# Antibody variants against the mask-1 KH domain

The target is the KH domain of ankyrin repeat and KH domain-containing protein mask-1 from Caenorhabditis elegans.

Target sequence: ESSWKLTIPAYAASRVIGKGGSNVNAVREATGAIIEINKIQESNKQAERTVLAKGTPEMVRYAMNII

Starting antibody Fv, with heavy and light chains each numbered sequentially: VH: QVQLVQSGAEVKKPGSSVKVSCKASGYTFTDHNIEWVRQAPGQGLEWMGIIFLRIRTADYNQRFKGRVTITADESTSTAYMELSSLRSEDTAVYYCARKGSGHSLYIKLWGQGTLVTVSS VL: DIVMTQTPLSLSVTPGQPASISCRSSQSLLDFQGKSFLHWYLQKPGQSPQLLIYEASNRASGVPDRFSGSGSGTDFTLKISRVEAEDVGVYYCMQTLGRPYTFGQGTKLEIK

Predicted structure:
Amino acid sequence: ESSWKLTIPAYAASRVIGKGGSNVNAVREATGAIIEINKIQESNKQAERTVLAKGTPEMVRYAMNII
Amino acid sequence: QVQLVQSGAEVKKPGSSVKVSCKASGYTFTDHNIEWVRQAPGQGLEWMGIIFLRIRTADYNQRFKGRVTITADESTSTAYMELSSLRSEDTAVYYCARKGSGHSLYIKLWGQGTLVTVSS
Amino acid sequence: DIVMTQTPLSLSVTPGQPASISCRSSQSLLDFQGKSFLHWYLQKPGQSPQLLIYEASNRASGVPDRFSGSGSGTDFTLKISRVEAEDVGVYYCMQTLGRPYTFGQGTKLEIK
């Protein structure tokens, strides 16, 4: 099992998630990867979001390329 | 009309293998992954595995541990599930299934089922 | 694996009366958006399963409004406000948060 982690600004998270989760669900279905995005960074008033992808190396690589 | 049509019932001896086909029609085959679920007589539903068509990779329920192989032929829009080293407890109806449209993550479309009977 | 536990396993209901089925998961079925990846299916006698409710509370297309789902996280309920003869069959909850996907044991609904 492989994992990949990316921190993005809160304003970019809506593009990754998509309307009603449509983009993240499309990534999950295409790649088979587990995709998680945290809700709130602990550290500051402008939230940062962490995208975590887990799965086989192939699933994670494909997820990284789509995101 | 969107549908999944499976191959017919089979009677098999213990130790042999079975390969069930699932032909998809009415949609673009590679737009949706194909999953397999079985149901022993009088029992509940058991998820067996999925093939991710875009990366041509399958993922399996570990309880079948190397006995299940899920494949697909894009040219015929057909998925296959092969179960080897059959035992009497593998007697079940085998379903292929597909998730719904709109990027949903729940099964919506089911094949009609294929009864596989394993008996001595 | 995520274990799904249904109660009751069998239910006998007078026509026109309500029915309620519980499903509990061994871990939360919430994703980061607050969606619960819990779905309900009905398998009528001799048929393939059919989707009733997706994501805990959304009725699938063509499902009568007497069916409703509620709950979040680990505890979920399917309700039928007025049971009809056509509702006979086995009801399953299913989680799709994590593979292998798992089903509850099923709840057989009968008319008495």

All structures here are computed models, and the binding outcomes drawn from them are predictions, not measurements.

## Around the target's helices

Heavy Asn33 hydrogen-bonds to both the backbone and side chain of target Glu29. Might the heavy Asn33His variant be expected to bind more poorly?

Yes, poorer binding is expected, and the starting design remains the current lead. The variant cannot be reliably placed on the target. Histidine's ring probably cannot reproduce the compact amide's hydrogen bonds.

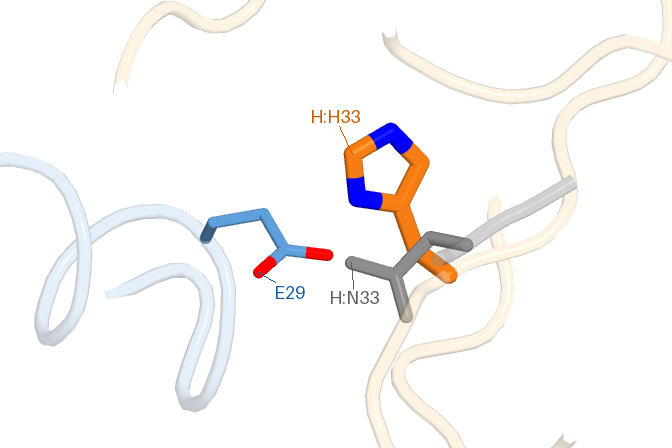
Heavy Asn33His beside target Glu29, with the old side chain gray, the new one orange and the target blue. Each close-up shows one of several predicted models, with close polar atoms joined by dashes; the text follows the consensus of the predictions, so the two can differ.

Light Ser36 has no stable contact with the target. Hypothetically, would light Ser36Tyr make binding worse or better?

Neither, by prediction, so it is not kept. Tyrosine also fails to engage the target, which may explain the tolerance. Elsewhere, heavy Ile55 gains contact with target Met59, while light Arg99 stops packing against target Gly32.

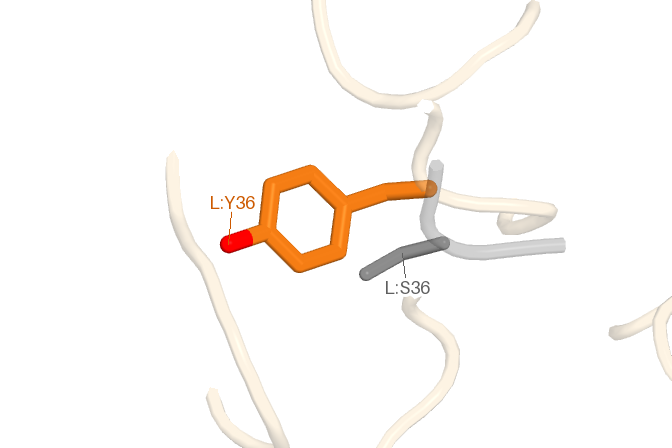
Light Ser36Tyr, with no target residue near enough to draw.

Heavy Asn33 and Thr57 hydrogen-bond to target Glu29 and Glu58 respectively, and heavy His103 rests against target Asn25 and Ala26. Is the binder improved by heavy Asn33His + Thr57His + His103Met?

It appears not; predicted binding worsens greatly, and the variant is dropped. No dependable complex emerges. Heavy Asn33His is already unfavorable alone, but the shares of the other two replacements cannot be separated.

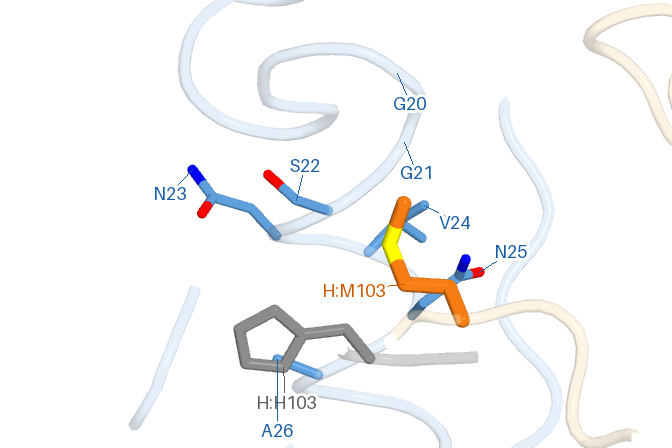
Heavy His103Met laid onto the earlier design's pose, beside target Gly20 through Ala26.

Heavy Ile55 sits against target Thr31 and Tyr62. Does heavy Ile55Phe strengthen binding?

No, modelled binding gets much weaker, so isoleucine stays. The new contacts are uncertain. Both residues are hydrophobic, which suggests a problem of shape: the broad ring may not fit where the branched chain does.

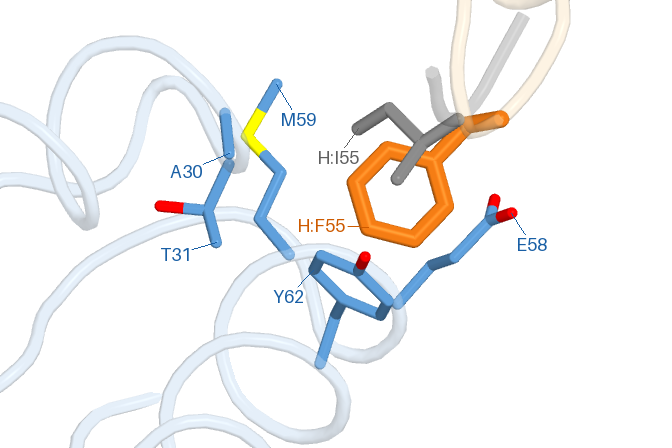
Heavy Ile55Phe among target Thr31, Met59 and Tyr62.

## The third heavy-chain loop

Heavy His103 lies against target Asn25 and Ala26. Might heavy His103Thr be expected to weaken binding?

No; predicted binding is similar, and the current lead stands. Threonine contacts target Ser22, and its backbone hydrogen-bonds to target Asn25, while heavy Leu105 loses contact with target Glu29. The gains and losses plausibly cancel.

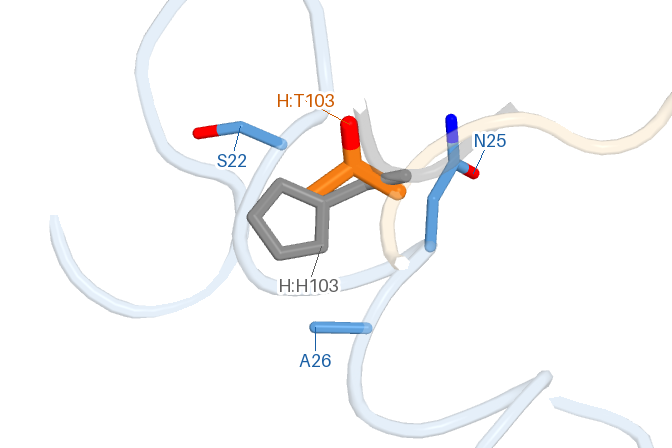
Heavy His103Thr near target Ser22, Asn25 and Ala26.

Heavy Arg54 grazes target Ala30 and Tyr62, heavy Lys99 forms a salt bridge with target Glu29, and heavy His103 meets target Asn25 and Ala26. Would heavy Arg54Leu + Lys99Arg + His103Glu make binding worse or better?

Far worse, by prediction, and none is kept. Without a trustworthy model, the cause is unclear. Arginine may distort the salt bridge, or the reduced positive charge may suit target Glu29 poorly.

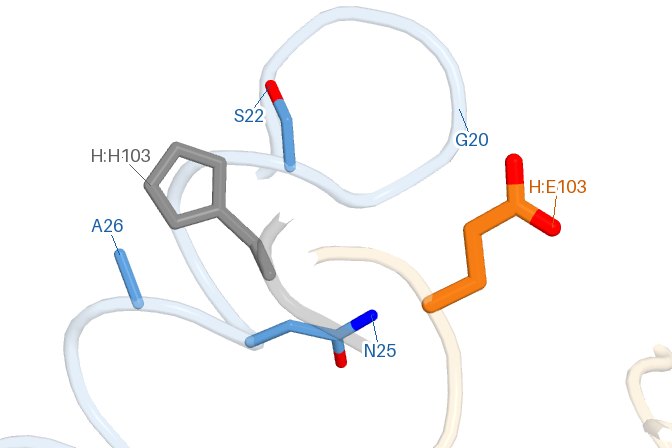
Heavy His103Glu laid onto the earlier design's pose, near target Ser22, Asn25 and Ala26.

Heavy His103 contacts target Asn25 and Ala26, heavy Leu105 contacts target Asn25 and Glu29, and light Gln33 hydrogen-bonds to the backbone of target Gly21. Is the binder improved by heavy His103Glu + heavy Leu105Asn + light Gln33Glu?

It appears not; computed binding falls sharply, leaving the current lead in place. No reliable arrangement is found. Lost leucine packing and added negative charge are both possible causes.

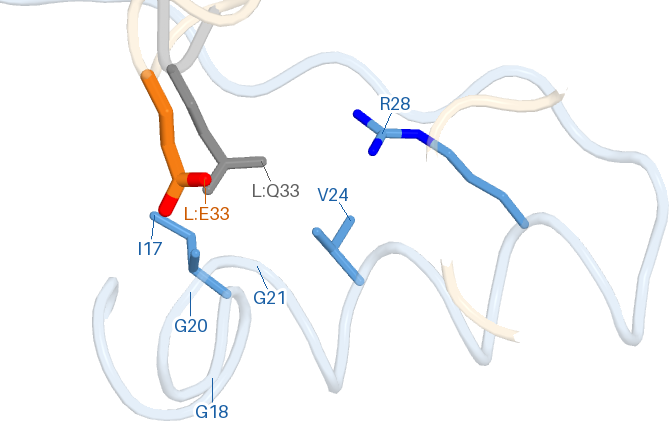
Light Gln33Glu near target Ile17, Gly21, Val24 and Arg28.

Heavy Gly102 makes no lasting contact with the target. Does heavy Gly102Arg strengthen binding?

Yes, it strengthens predicted binding, and this variant becomes the current lead. Arginine only brushes target Asn25, Ala26 and Glu29. Heavy His103 trades contact with target Ala26 for a hydrogen bond to the backbone of target Ser22, and heavy Ile55 reaches target Met59. The added positive charge may offset repulsion between heavy Glu35 and target Glu29, now close together, or replacing glycine may steady the loop.

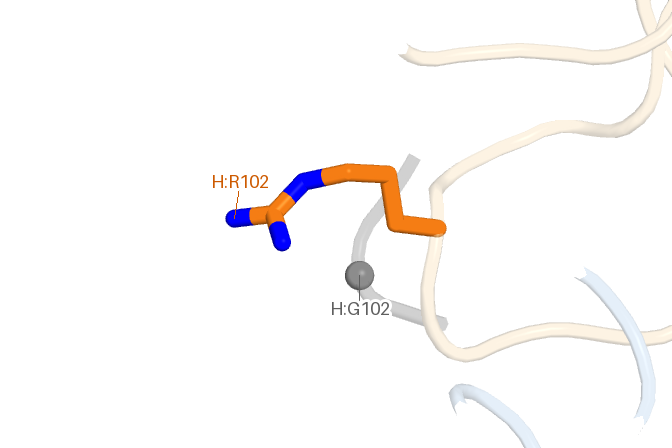
Heavy Gly102Arg, with the old binder laid onto the new pose and no target residue near enough to draw.

## The heavy and light flanks

In the current lead, heavy Thr57 skims target Glu58, light Lys35 hydrogen-bonds to the backbone of target Gly20, and light Leu97 has no stable target partner. Might heavy Thr57Glu + light Lys35Asn + light Leu97Arg be expected to bind more poorly?

No; it is predicted to bind better, and all three replacements carry forward. Heavy Glu57 hydrogen-bonds to target Thr56 and lies against target Glu58, light Asn35 preserves the backbone bond, and light Arg97 forms a salt bridge with target Glu36. Light Phe37 also meets target Asn25. The new charge pair could help, but no replacement is isolated here.

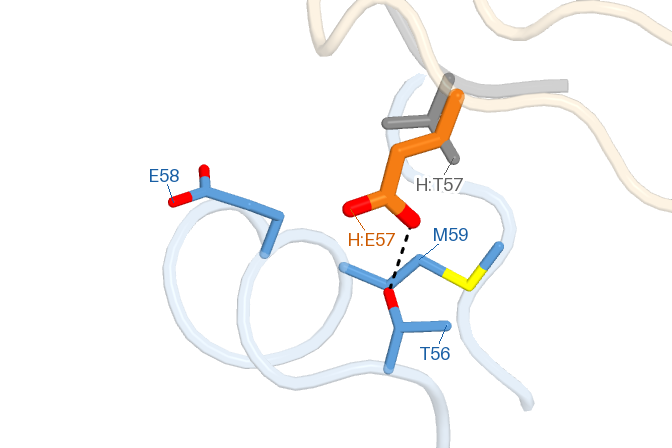
Heavy Thr57Glu beside target Thr56, Glu58 and Met59.

Heavy Glu57 engages target Thr56 and Glu58, heavy His103 engages target Ser22 and Ala26, and heavy Lys108 has no consistent target contact. Hypothetically, would heavy Glu57Val + His103Thr + Lys108Arg make binding worse or better?

Worse, the prediction says, so the variant is set aside. Valine still touches target Glu58 and threonine target Ser22, but the hydrogen bonds to target Thr56 and Ser22 disappear, and arginine finds no partner. Heavy Arg54 and light Phe37 also lose packing. These losses may add up, though no single replacement can be blamed.

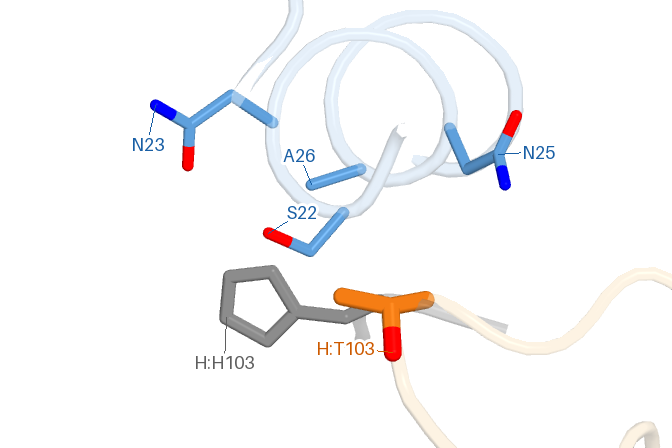
Heavy His103Thr beside target Ser22, Asn23, Asn25 and Ala26.

Heavy Glu57 bonds to target Thr56, light Phe32 leans on target Glu36, and light Gln33 lightly touches target Ile17, Val24 and Arg28. Is the binder improved by heavy Glu57Ser + light Phe32Gln + light Gln33Val?

It appears not; predicted binding hardly changes, and the current lead stays. Serine makes no stable contact, while light Gln32 meets target Ile37, light Val33 meets target Ile17, and heavy Phe52 reaches target Glu29. The new packing may compensate for what is lost.

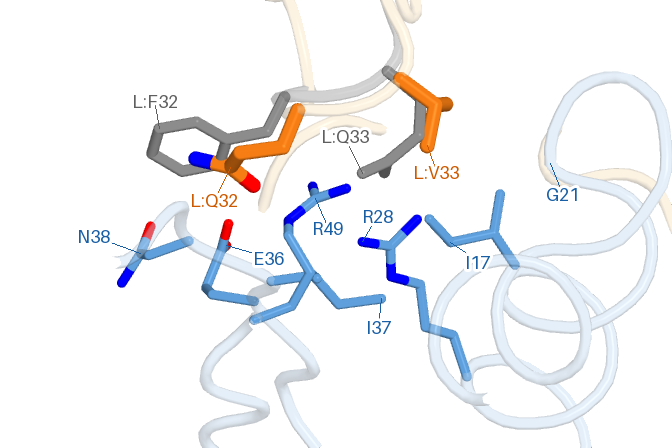
Light Phe32Gln + Gln33Val near target Ile17, Arg28, Glu36 and Ile37.

Heavy His103 contacts target Ser22 and Ala26, light Gln33 grazes target Ile17, Val24 and Arg28, and light Asn35 bonds to the backbone of target Gly20. Does heavy His103Thr + light Gln33Thr + light Asn35Lys strengthen binding?

Yes, modelled binding strengthens, making this the current lead. Heavy Thr103 rests on target Ser22 and bonds through its backbone to target Asn25, while light Thr33 makes only glancing contacts. The restored light Lys35 both bonds to and packs against target Gly20, perhaps helped by its longer chain. However, light Phe37 and Arg99 lose packing and light Asp31 nears the like-charged target Glu36, so the contacts do not fully explain the gain.

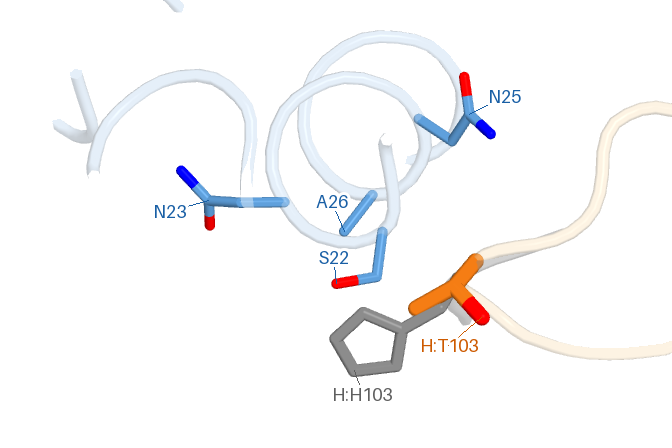
Heavy His103Thr with target Ser22, Asn23, Asn25 and Ala26.

## The second heavy-chain loop

Heavy Ile55 now nestles against target Met59 and Tyr62. Might the heavy Ile55Pro variant be expected to bind more poorly?

Yes, much poorer binding is expected, and isoleucine is retained. Proline keeps contact with target Tyr62 but exchanges target Met59 for Glu58, and heavy Glu57 loses its bond to target Thr56. As with phenylalanine, the shape probably fits badly, and proline may also distort the loop.

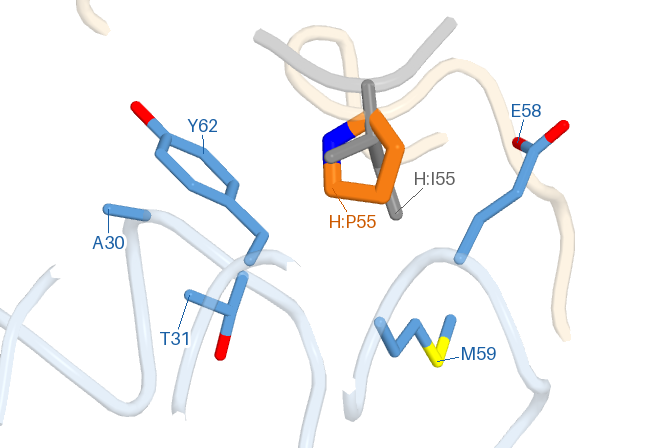
Heavy Ile55Pro among target Glu58, Met59 and Tyr62.

Heavy Glu57 hydrogen-bonds to target Thr56 and lies against target Glu58. Would reverting it, with heavy Glu57Thr, make binding worse or better?

Neither, by prediction, so glutamate stays. Threonine hydrogen-bonds to target Glu58 instead, apparently exchanging one polar contact for a comparable one.

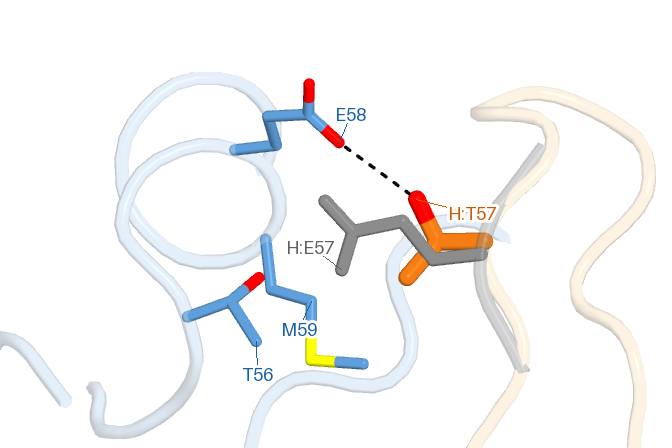
Heavy Glu57Thr beside target Thr56, Glu58 and Met59.

Heavy Phe52 covers target Gly32 and Met59, light Thr33 brushes target Ile17, Gly21 and Val24, and light Ala60 has no stable target contact. Is the binder improved by heavy Phe52Tyr + light Thr33Tyr + light Ala60Phe?

It appears not; computed binding is about the same, and the variant is not adopted. Heavy Tyr52 keeps the ring's contacts and adds target Thr31. Light Tyr33 spreads over target Ile17, Gly20, Gly21 and Val24 and hydrogen-bonds to target Asn25, while light Phe60 remains unengaged. Light Lys35 loses its packing on target Gly20, but the contacts leave the lack of gain largely unexplained.

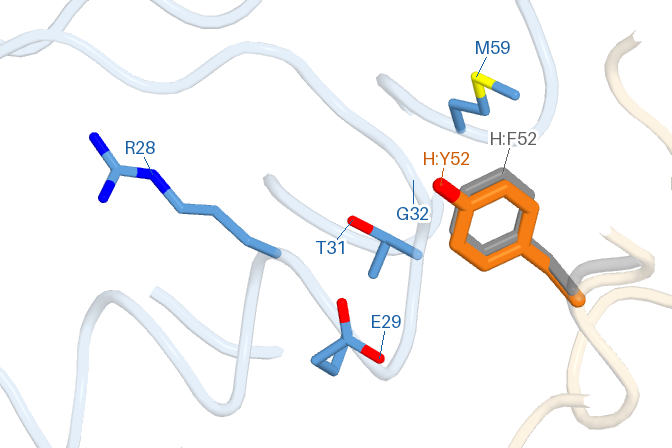
Heavy Phe52Tyr near target Thr31, Gly32 and Met59.

## The interface as a whole

The best design carries heavy Thr57Glu + Gly102Arg + His103Thr and light Gln33Thr + Leu97Arg. It is predicted to bind far better than the start, with moderate confidence in its modelled interface.

Its sequence: VH: QVQLVQSGAEVKKPGSSVKVSCKASGYTFTDHNIEWVRQAPGQGLEWMGIIFLRIREADYNQRFKGRVTITADESTSTAYMELSSLRSEDTAVYYCARKGSRTSLYIKLWGQGTLVTVSS VL: DIVMTQTPLSLSVTPGQPASISCRSSQSLLDFTGKSFLHWYLQKPGQSPQLLIYEASNRASGVPDRFSGSGSGTDFTLKISRVEAEDVGVYYCMQTRGRPYTFGQGTKLEIK

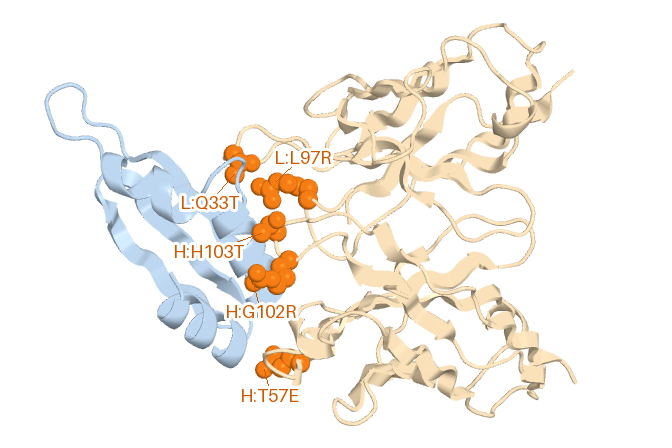
The final complex, with the target pale blue, the binder pale orange and side chains that differ from the start as orange spheres.

The predictions favor surrounding target Glu29 with a compact amide at heavy 33, lysine at heavy 99 and leucine at heavy 105, though the last two are replaced only in combinations. Arginine at heavy 102 helps by itself. Near target Met59 and Tyr62, they favor an aromatic ring at heavy 52 and isoleucine at heavy 55. Heavy 57 accepts glutamate or threonine, and heavy 103 histidine or threonine.

In the favored model, light Asp31 and Arg97 pair with target Arg28 and Glu36 respectively, light Phe32 covers target Ile17, Val24 and Ile37, and light Lys35 and Arg99 hydrogen-bond to the target's backbone. Light 32 and 33 tolerate some variety in combinations.

The predictions argue against histidine at heavy 33, phenylalanine or proline at heavy 55, and combinations that put glutamate at heavy 103 while disturbing heavy 99 or 105. Extra aromatic bulk away from the target brings no predicted benefit.